The target is Down syndrome cell adhesion molecule, isoform AK, from Drosophila melanogaster.

Target sequence: GASGSVPPSIAPFSFGDDPVNTGENAGVQCMVQKGDVPITIKWTLNSRPIINGEEGITILKLSPKTSVLNIAAVEQDHRGVFKCIAENKAGSSFTTSELKVN

Starting minibinder sequence: QLSEEEFRLILRILIVYIRRFRRQAKAEGKHGNSKESSEEREDEVSQDKEVIRELFKLLMQQPEEDREAFLRELEQQ

This is the structural model for those sequences.
């Protein structure tokens, strides 16, 4: 029926079109707009899973529908496609943004 | 009940979002006469405001000593 089978949808996010200089901060958020909790939010960089504390990347779950990714000091190894994947029992979705590094 | 490390990380993220929010507001004042993209910018501003609200809420739930420290940091922006 209509009860609670809503898969996640994710607000688009962007690191911006301009490259980021090494040593600068960069941050984005994965904000789930629709979808029944509980929702699992995961991140990948260039198709590799990343978790909080790996490679100088901070990942923090602010609420059931919001995860923040922050890089305090960007390095060349952070260059690439960041993907946020949100999943619940009704399905999954993802969105991406490329981090360009000078 | 955040650890000291977690508290500092959340504070740094909050400052990043506040700076980003201020840049977006400044861009609207100088270059924000383009009406074609204003709805997308409003969505991004709305998301940033929500993240700021949530981060601020987490920091305000901390003990008084930590709240005073974080408020002092915000004044320096």
């Amino acid at each position: 029926g209509a009860s609670g089978s809503v898969p996640p949808s994710i607000a688009p996010f962007s690191f911006g079109d301009d490259p980021v200089n090494t040593g600068e901060n960069a941050g984005v958020q994965c904000m789930v707009q629709k979808g029944d909790v509980p929702i699992t939010i995961k991140w990948t960089l260039n198709s590799r899973p990343i978790i909080n504390g790996e490679e100088g990347i901070t990942i923090l779950k602010l609420s059931p529908k919001t995860s923040v990714l922050n890089i305090a000091a960007v390095e060349q190894d952070h260059r690439g496609v960041f993907k946020c994947i949100a999943e619940n029992k009704a399905g999954s979705s993802f969105t991406t943004s490329e981090l360009k590094v000078n | 009940q955040l650890s000291e490390e977690e508290f500092r990380l959340i504070l740094r993220i909050l400052i990043v979002y506040i700076r980003r929010f201020r840049r977006q507001a400044k861009a609207e004042g100088k270059h924000g006469n383009s009406k074609e993209s204003s709805e997308e910018r409003e969505d991004e501003v709305s998301q940033d405001k929500e993240v700021i609200r949530e981060l601020f809420k987490l920091l305000m739930q901390q003990p008084e000593e930590d709240r005073e420290a974080f408020l002092r940091e915000l004044e320096q922006q």

All structures and outcomes here are computed predictions, and none has been tested by experiment.

## Candidate 1: position 50

Mutating the binder's E to S at position 50, in helix 2, leaves predicted binding about the same. E50 rests against the target's M31, while the shorter serine only grazes it, suggesting that this contact contributes little. The starting sequence remains the working design, against which the next candidate is compared.

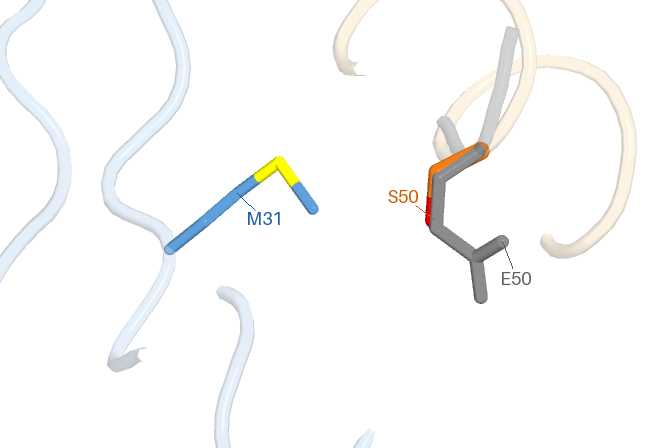
E to S at position 50 beside target M31, with the old side chain gray, the new one orange and the target's residues blue. In every panel, a dashed line is a polar contact in that particular model; some don't hold up in repeat predictions, and the text doesn't count them.

## Candidate 2: positions 9, 20 and 48

With L to I at position 9, R to L at position 20 and D to E at position 48, the design is expected to be a much weaker binder. In helix 1, L9 lies against target T58, and R20 hydrogen-bonds to target Q29 and the G27 backbone. D48 only brushes Q29. Leucine cannot make arginine's side-chain bonds, which may matter, but the candidate has no reliable placement to examine.

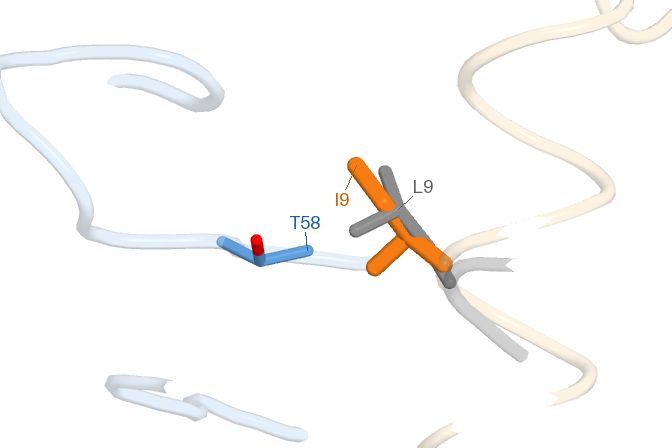
L to I at position 9, with target T58.

## Candidate 3: positions 47 and 50

Q to M at position 47 and E to K at position 50 give a far poorer predicted binder, with an uncertain binding position. Q47, in helix 2, contacts the target's A11 and M31 and hydrogen-bonds to its Q29 and P12 backbone. Methionine gives up that amide, while lysine reverses the charge beside M31. Either could contribute.

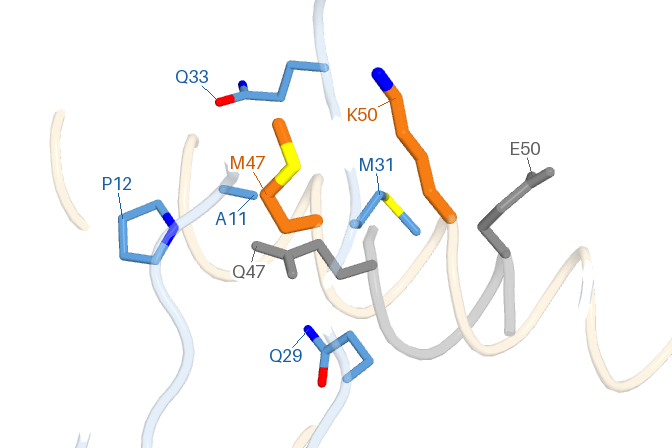
Q to M at position 47 and E to K at position 50, with target A11, P12, Q29, M31 and Q33.

## Candidate 4: positions 9 and 55

This candidate carries L to Q at position 9 and L to W at position 55, and is expected to be a much weaker binder. The leucines meet target T58 and L62, respectively. Glutamine adds polarity and tryptophan may crowd L62, though without a dependable structure both explanations are guesses.

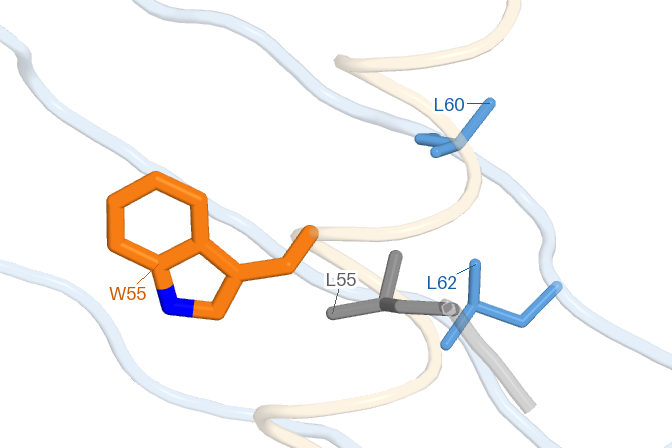
L to W at position 55, overlaid on the working design's pose, with target L60 and L62.

## Candidate 5: positions 17 and 48

Combining Y to R at position 17 with D to N at position 48 makes a far poorer predicted binder. Y17, in helix 1, lies against target Q29 and hydrogen-bonds to it and to the V28 backbone. No convincing complex emerges. Trading that ring for a flexible, charged chain plausibly matters more than altering D48's faint contact.

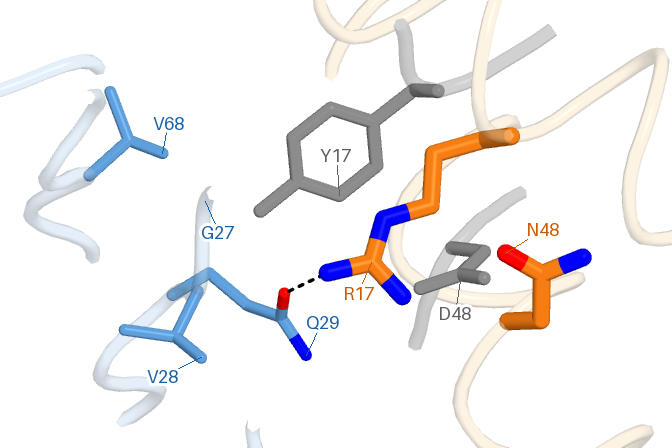
Y to R at position 17 and D to N at position 48, with target G27, V28, Q29 and V68.

## Candidate 6: position 17

Y to H at position 17, alone, is expected to give a much weaker binder. Histidine is aromatic and can hydrogen-bond, yet the binder no longer settles reliably on the target. The surface at target V28 and Q29 may prefer a larger, less polar ring.

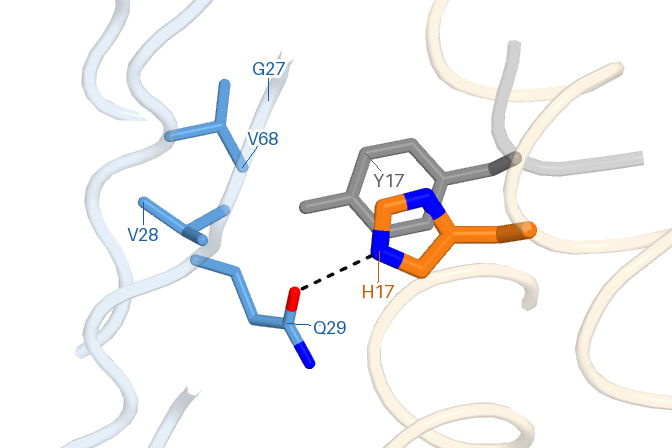
Y to H at position 17, with target G27, V28, Q29 and V68.

## Candidate 7: position 47

After Q to N at position 47, the design is a poorer predicted binder. Asparagine keeps the amide but is one carbon shorter, so it may fall short of glutamine's partners, target P12 and Q29. Its placement is too uncertain to confirm this.

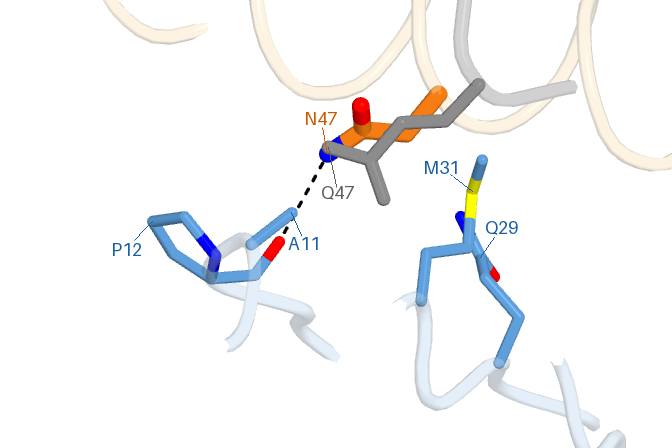
Q to N at position 47, with target A11, P12, Q29 and M31.

## Candidate 8: positions 20, 50 and 55

R to Y at position 20, E to Q at position 50 and L to N at position 55 together yield a far poorer predicted binder. The arginine that bonds to target G27 and Q29 is gone, and a polar amide replaces the leucine facing target L62. Both look costlier than the mild change beside M31, but no trustworthy arrangement shows their effects.

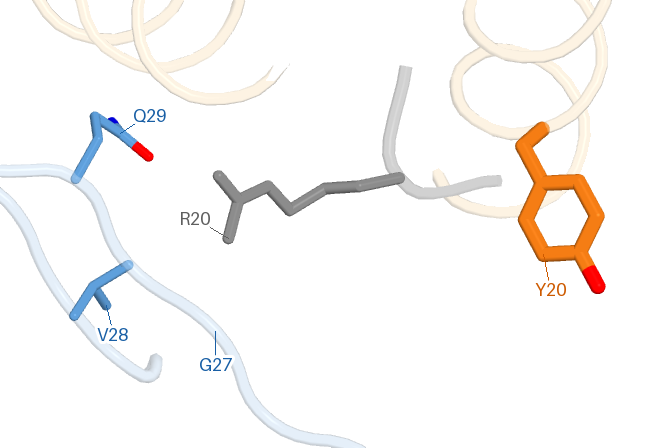
R to Y at position 20, overlaid on the working design's pose, with target G27, V28 and Q29.

## Candidate 9: positions 13 and 17

A much weaker binder is expected from I to Q at position 13 and Y to N at position 17. I13 sits against target N70, one helical turn from Y17. Making both into amides removes much of helix 1's nonpolar face, which may explain why no clear binding position is found.

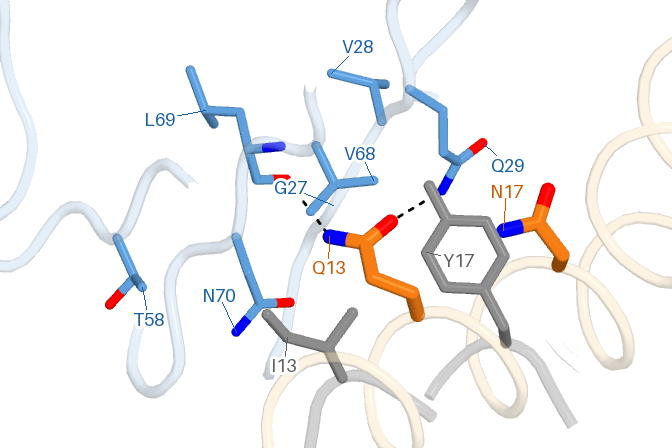
I to Q at position 13 and Y to N at position 17, with target G27, V28, Q29, T58, V68, L69 and N70.

## Candidate 10: positions 9, 41 and 47

With L to A at position 9, R to L at position 41 and Q to V at position 47, this is a poorer predicted binder. A9 only skims target T58, L60 and N70, and position 41, in helix 2, makes no lasting contact either way. V47 loses glutamine's hydrogen bonds and just grazes target P12.

The binder also shifts. Its E6 and I10 gain contacts with target L60 and L62, respectively, and R12 gains a backbone hydrogen bond with target N25, but R20 loses its bond to Q29. The lost polar contacts may outweigh the gains.

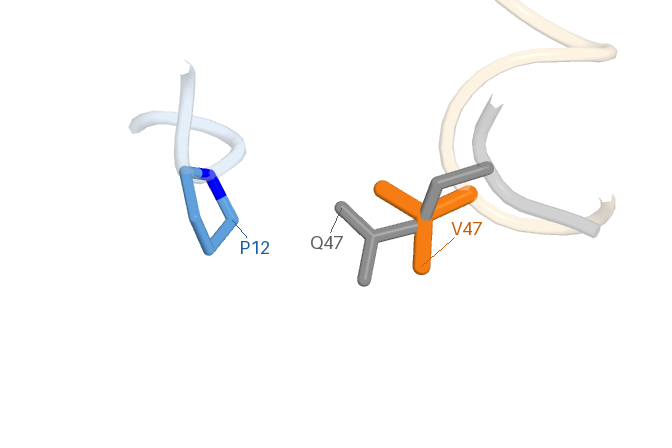
Q to V at position 47, with the old binder overlaid on the new pose and target P12 shown.

## Candidate 11: positions 13, 20 and 55

The mutations I to K at position 13, R to H at position 20 and L to V at position 55 are expected to make a much weaker binder. They put a charge beside target N70 and shorten the side chains reaching target Q29 and L62. The resulting complex is too uncertain to single out a cause.

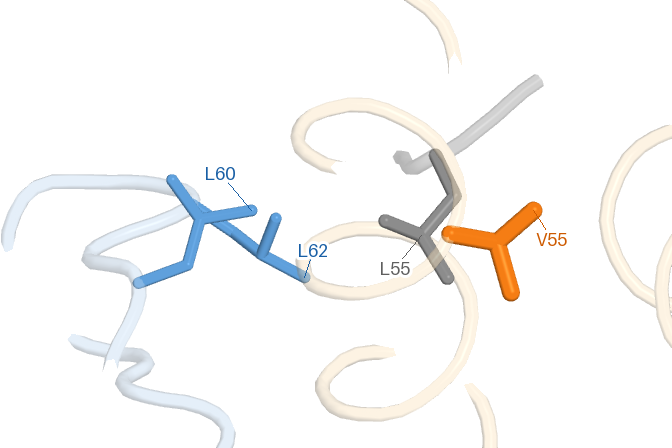
L to V at position 55, overlaid on the working design's pose, with target L60 and L62.

## Candidate 12: positions 17, 20 and 50

Y to F at position 17, R to A at position 20 and E to A at position 50 produce a far poorer predicted binder, with no dependable placement. Neither F17 nor A20 can make side-chain hydrogen bonds to the target's G27–Q29 strand, so the combined loss may be too great. Candidate 1 suggests that shortening E50 matters less.

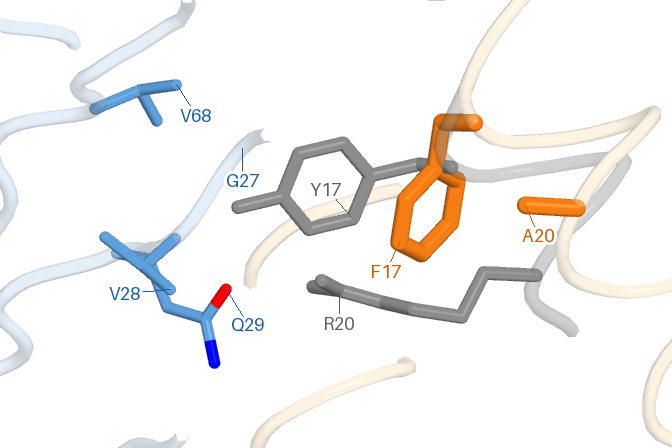
Y to F at position 17 and R to A at position 20, overlaid on the working design's pose, with target G27, V28, Q29 and V68.

## Candidate 13: positions 13 and 17

I to L at position 13 with Y to F at position 17 is expected to give a stronger binder. L13 keeps the contact with target N70 and adds nonpolar V68. F17 gives up tyrosine's hydrogen bonds but lies against target V28 and Q29, so the hydroxyl is dispensable here.

Elsewhere, binder L9 gains target L60 and N70, and R12 gains a backbone hydrogen bond with N25. Binder I10 loses L60, and Q47 loses its bond to P12. Helix 1 probably fits better overall, though neither mutation can be credited alone. Both enter the working design.

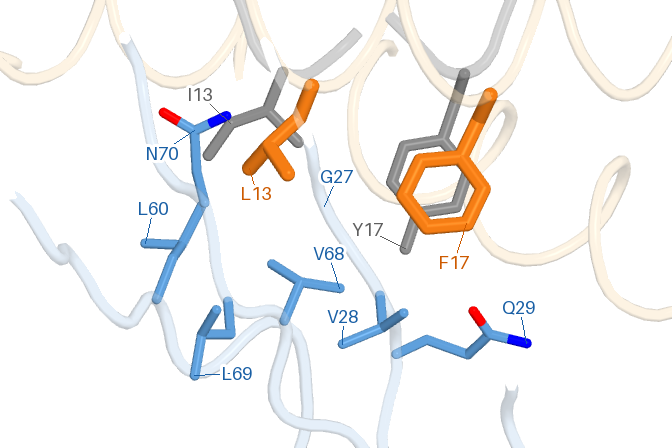
Y to F at position 17 and I to L at position 13, with target G27, V28, Q29, L60, V68, L69 and N70.

## Candidate 14: positions 12, 16 and 47

Adding R to N at position 12, V to I at position 16 and Q to N at position 47 results in a poorer predicted binder. N12 keeps the hydrogen bonds with target N25 and N70, but trades contact with A72 for closer contact with N70. I16 retains target N25 and A26 but loses G27, and N47 still meets M31. These modest losses may add up, and N47 was already unfavorable alone.

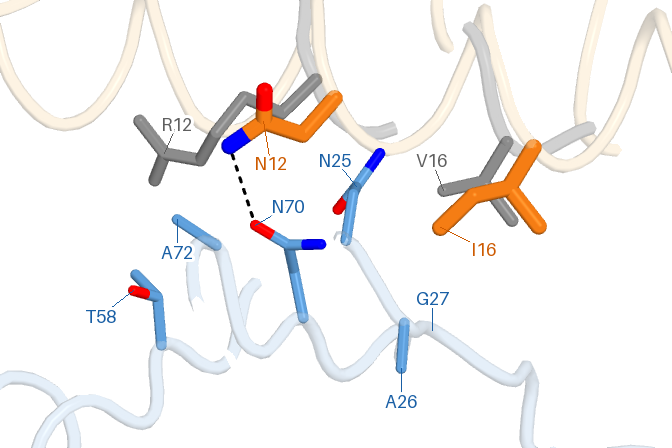
R to N at position 12 and V to I at position 16, with target N25, A26, G27, T58, N70 and A72.

## Candidate 15: position 9

On its own, L to A at position 9 makes a better predicted binder. Alanine still meets target T58 and N70 but leaves L60, which binder E6 now contacts. A small, helix-favoring residue may let helix 1 sit more comfortably. The same mutation appeared in candidate 10, where its companions or the different background may have masked a benefit. A9 joins the working design.

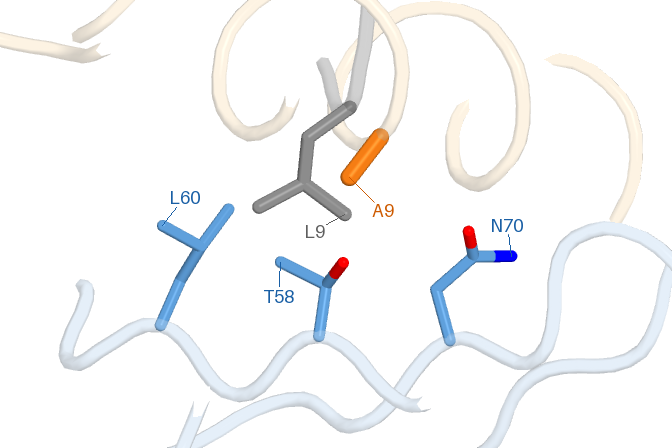
L to A at position 9, with target T58, L60 and N70.

## Candidate 16: positions 6, 20 and 47

With E to K at position 6, R to I at position 20 and Q to R at position 47, the design is expected to be a much weaker binder. E6 hydrogen-bonds to target N52 and rests on L60, while R20 and Q47 can both bond to target Q29. Disturbing polar contacts at both ends of the interface may be why no credible complex appears.

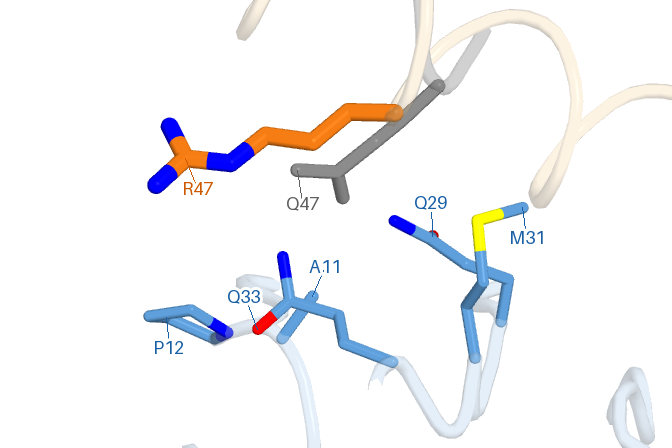
Q to R at position 47, overlaid on the working design's pose, with target A11, P12, Q29, M31 and Q33.

## Candidate 17: positions 1, 5 and 10

Q to M at position 1, E to R at position 5 and I to A at position 10 give a better predicted binder. Position 1, at the binder's tip, has no persistent target contact. E5 only brushes target T58 and A72, whereas the longer R5 reaches G53 in a target loop. A10 mostly gives up I10's contact with target L60, and binder L13 gains L69. Less bulk and longer reach may help seat helix 1, but their effects are not separated. All three pass into the working design.

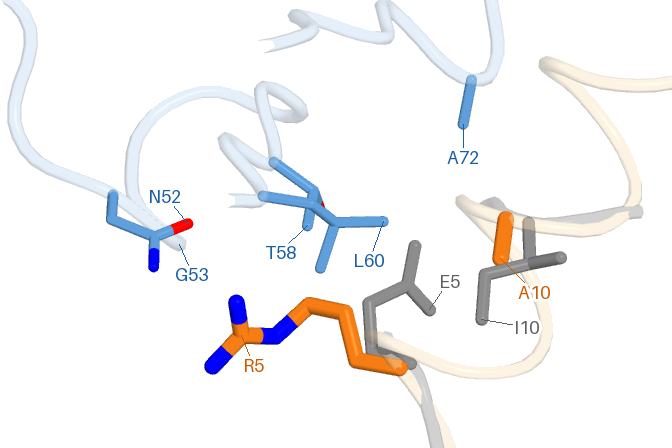
E to R at position 5 and I to A at position 10, with target N52, G53, T58, L60 and A72.

## Candidate 18: positions 12, 54 and 58

A far poorer predicted binder follows from R to K at position 12, E to Q at position 54 and L to F at position 58. Helix 2 gains contacts: Q54 keeps target L62 and hydrogen-bonds to S63 and T66, while F58 meets L62 more fully than leucine did.

However, K12 loses the hydrogen bonds with target N25 and N70 and the contact with A72. Binder R5 also leaves G53, and V16 leaves N25 and A26. Gains along helix 2 apparently cannot offset a loosened helix 1.

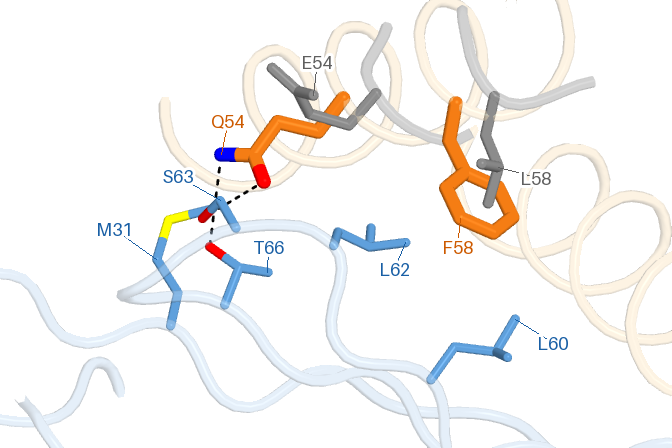
E to Q at position 54 and L to F at position 58, with target M31, L60, L62, S63 and T66.

## Candidate 19: positions 10, 16 and 47

A to K at position 10, V to N at position 16 and Q to M at position 47 are expected to make a much weaker binder. Lysine brings charge near target L60, asparagine replaces the nonpolar valine against target N25, A26 and G27, and methionine removes the amide near M31. Any could contribute, and the placement is too doubtful to tell.

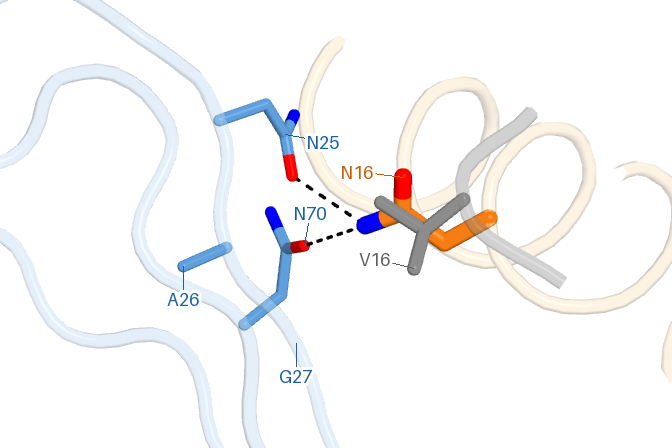
V to N at position 16, with target N25, A26, G27 and N70.

## What the target wants

The best design is candidate 17, which includes the mutations from candidates 13 and 15. It is a far better predicted binder than the start, with a confidently modelled interface.

Final sequence: MLSEREFRAALRLLIVFIRRFRRQAKAEGKHGNSKESSEEREDEVSQDKEVIRELFKLLMQQPEEDREAFLRELEQQ

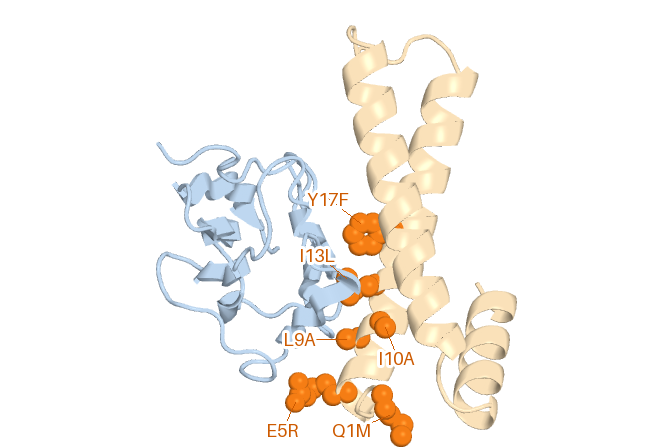
The final complex, with the target pale blue, the binder pale orange and the side chains that differ from the start as orange spheres.

The predictions favor a nonpolar face on helix 1, graded in size. Small alanines suit positions 9 and 10 beside the target's T58–L60 strand, with direct evidence for A9. L13 covers target G27 and V68–N70, V16 meets N25–G27, and F17 lies over V28 and Q29.

Long polar side chains frame that face. R12 engages target N25, N70 and A72, R20 bonds to Q29, and R5 and E6 reach G53 and L60. On helix 2, the predictions favor keeping Q47 at target M31, V51 (never varied) at Q29, and E54 and L55 at L62. Position 50 tolerates serine.

The clearest changes to avoid are histidine at position 17 and asparagine at position 47, each unfavorable alone. Polar residues at positions 13 and 16, and replacements for R12, R20 or L55, also accompany weaker predicted binding, though only ever alongside other mutations.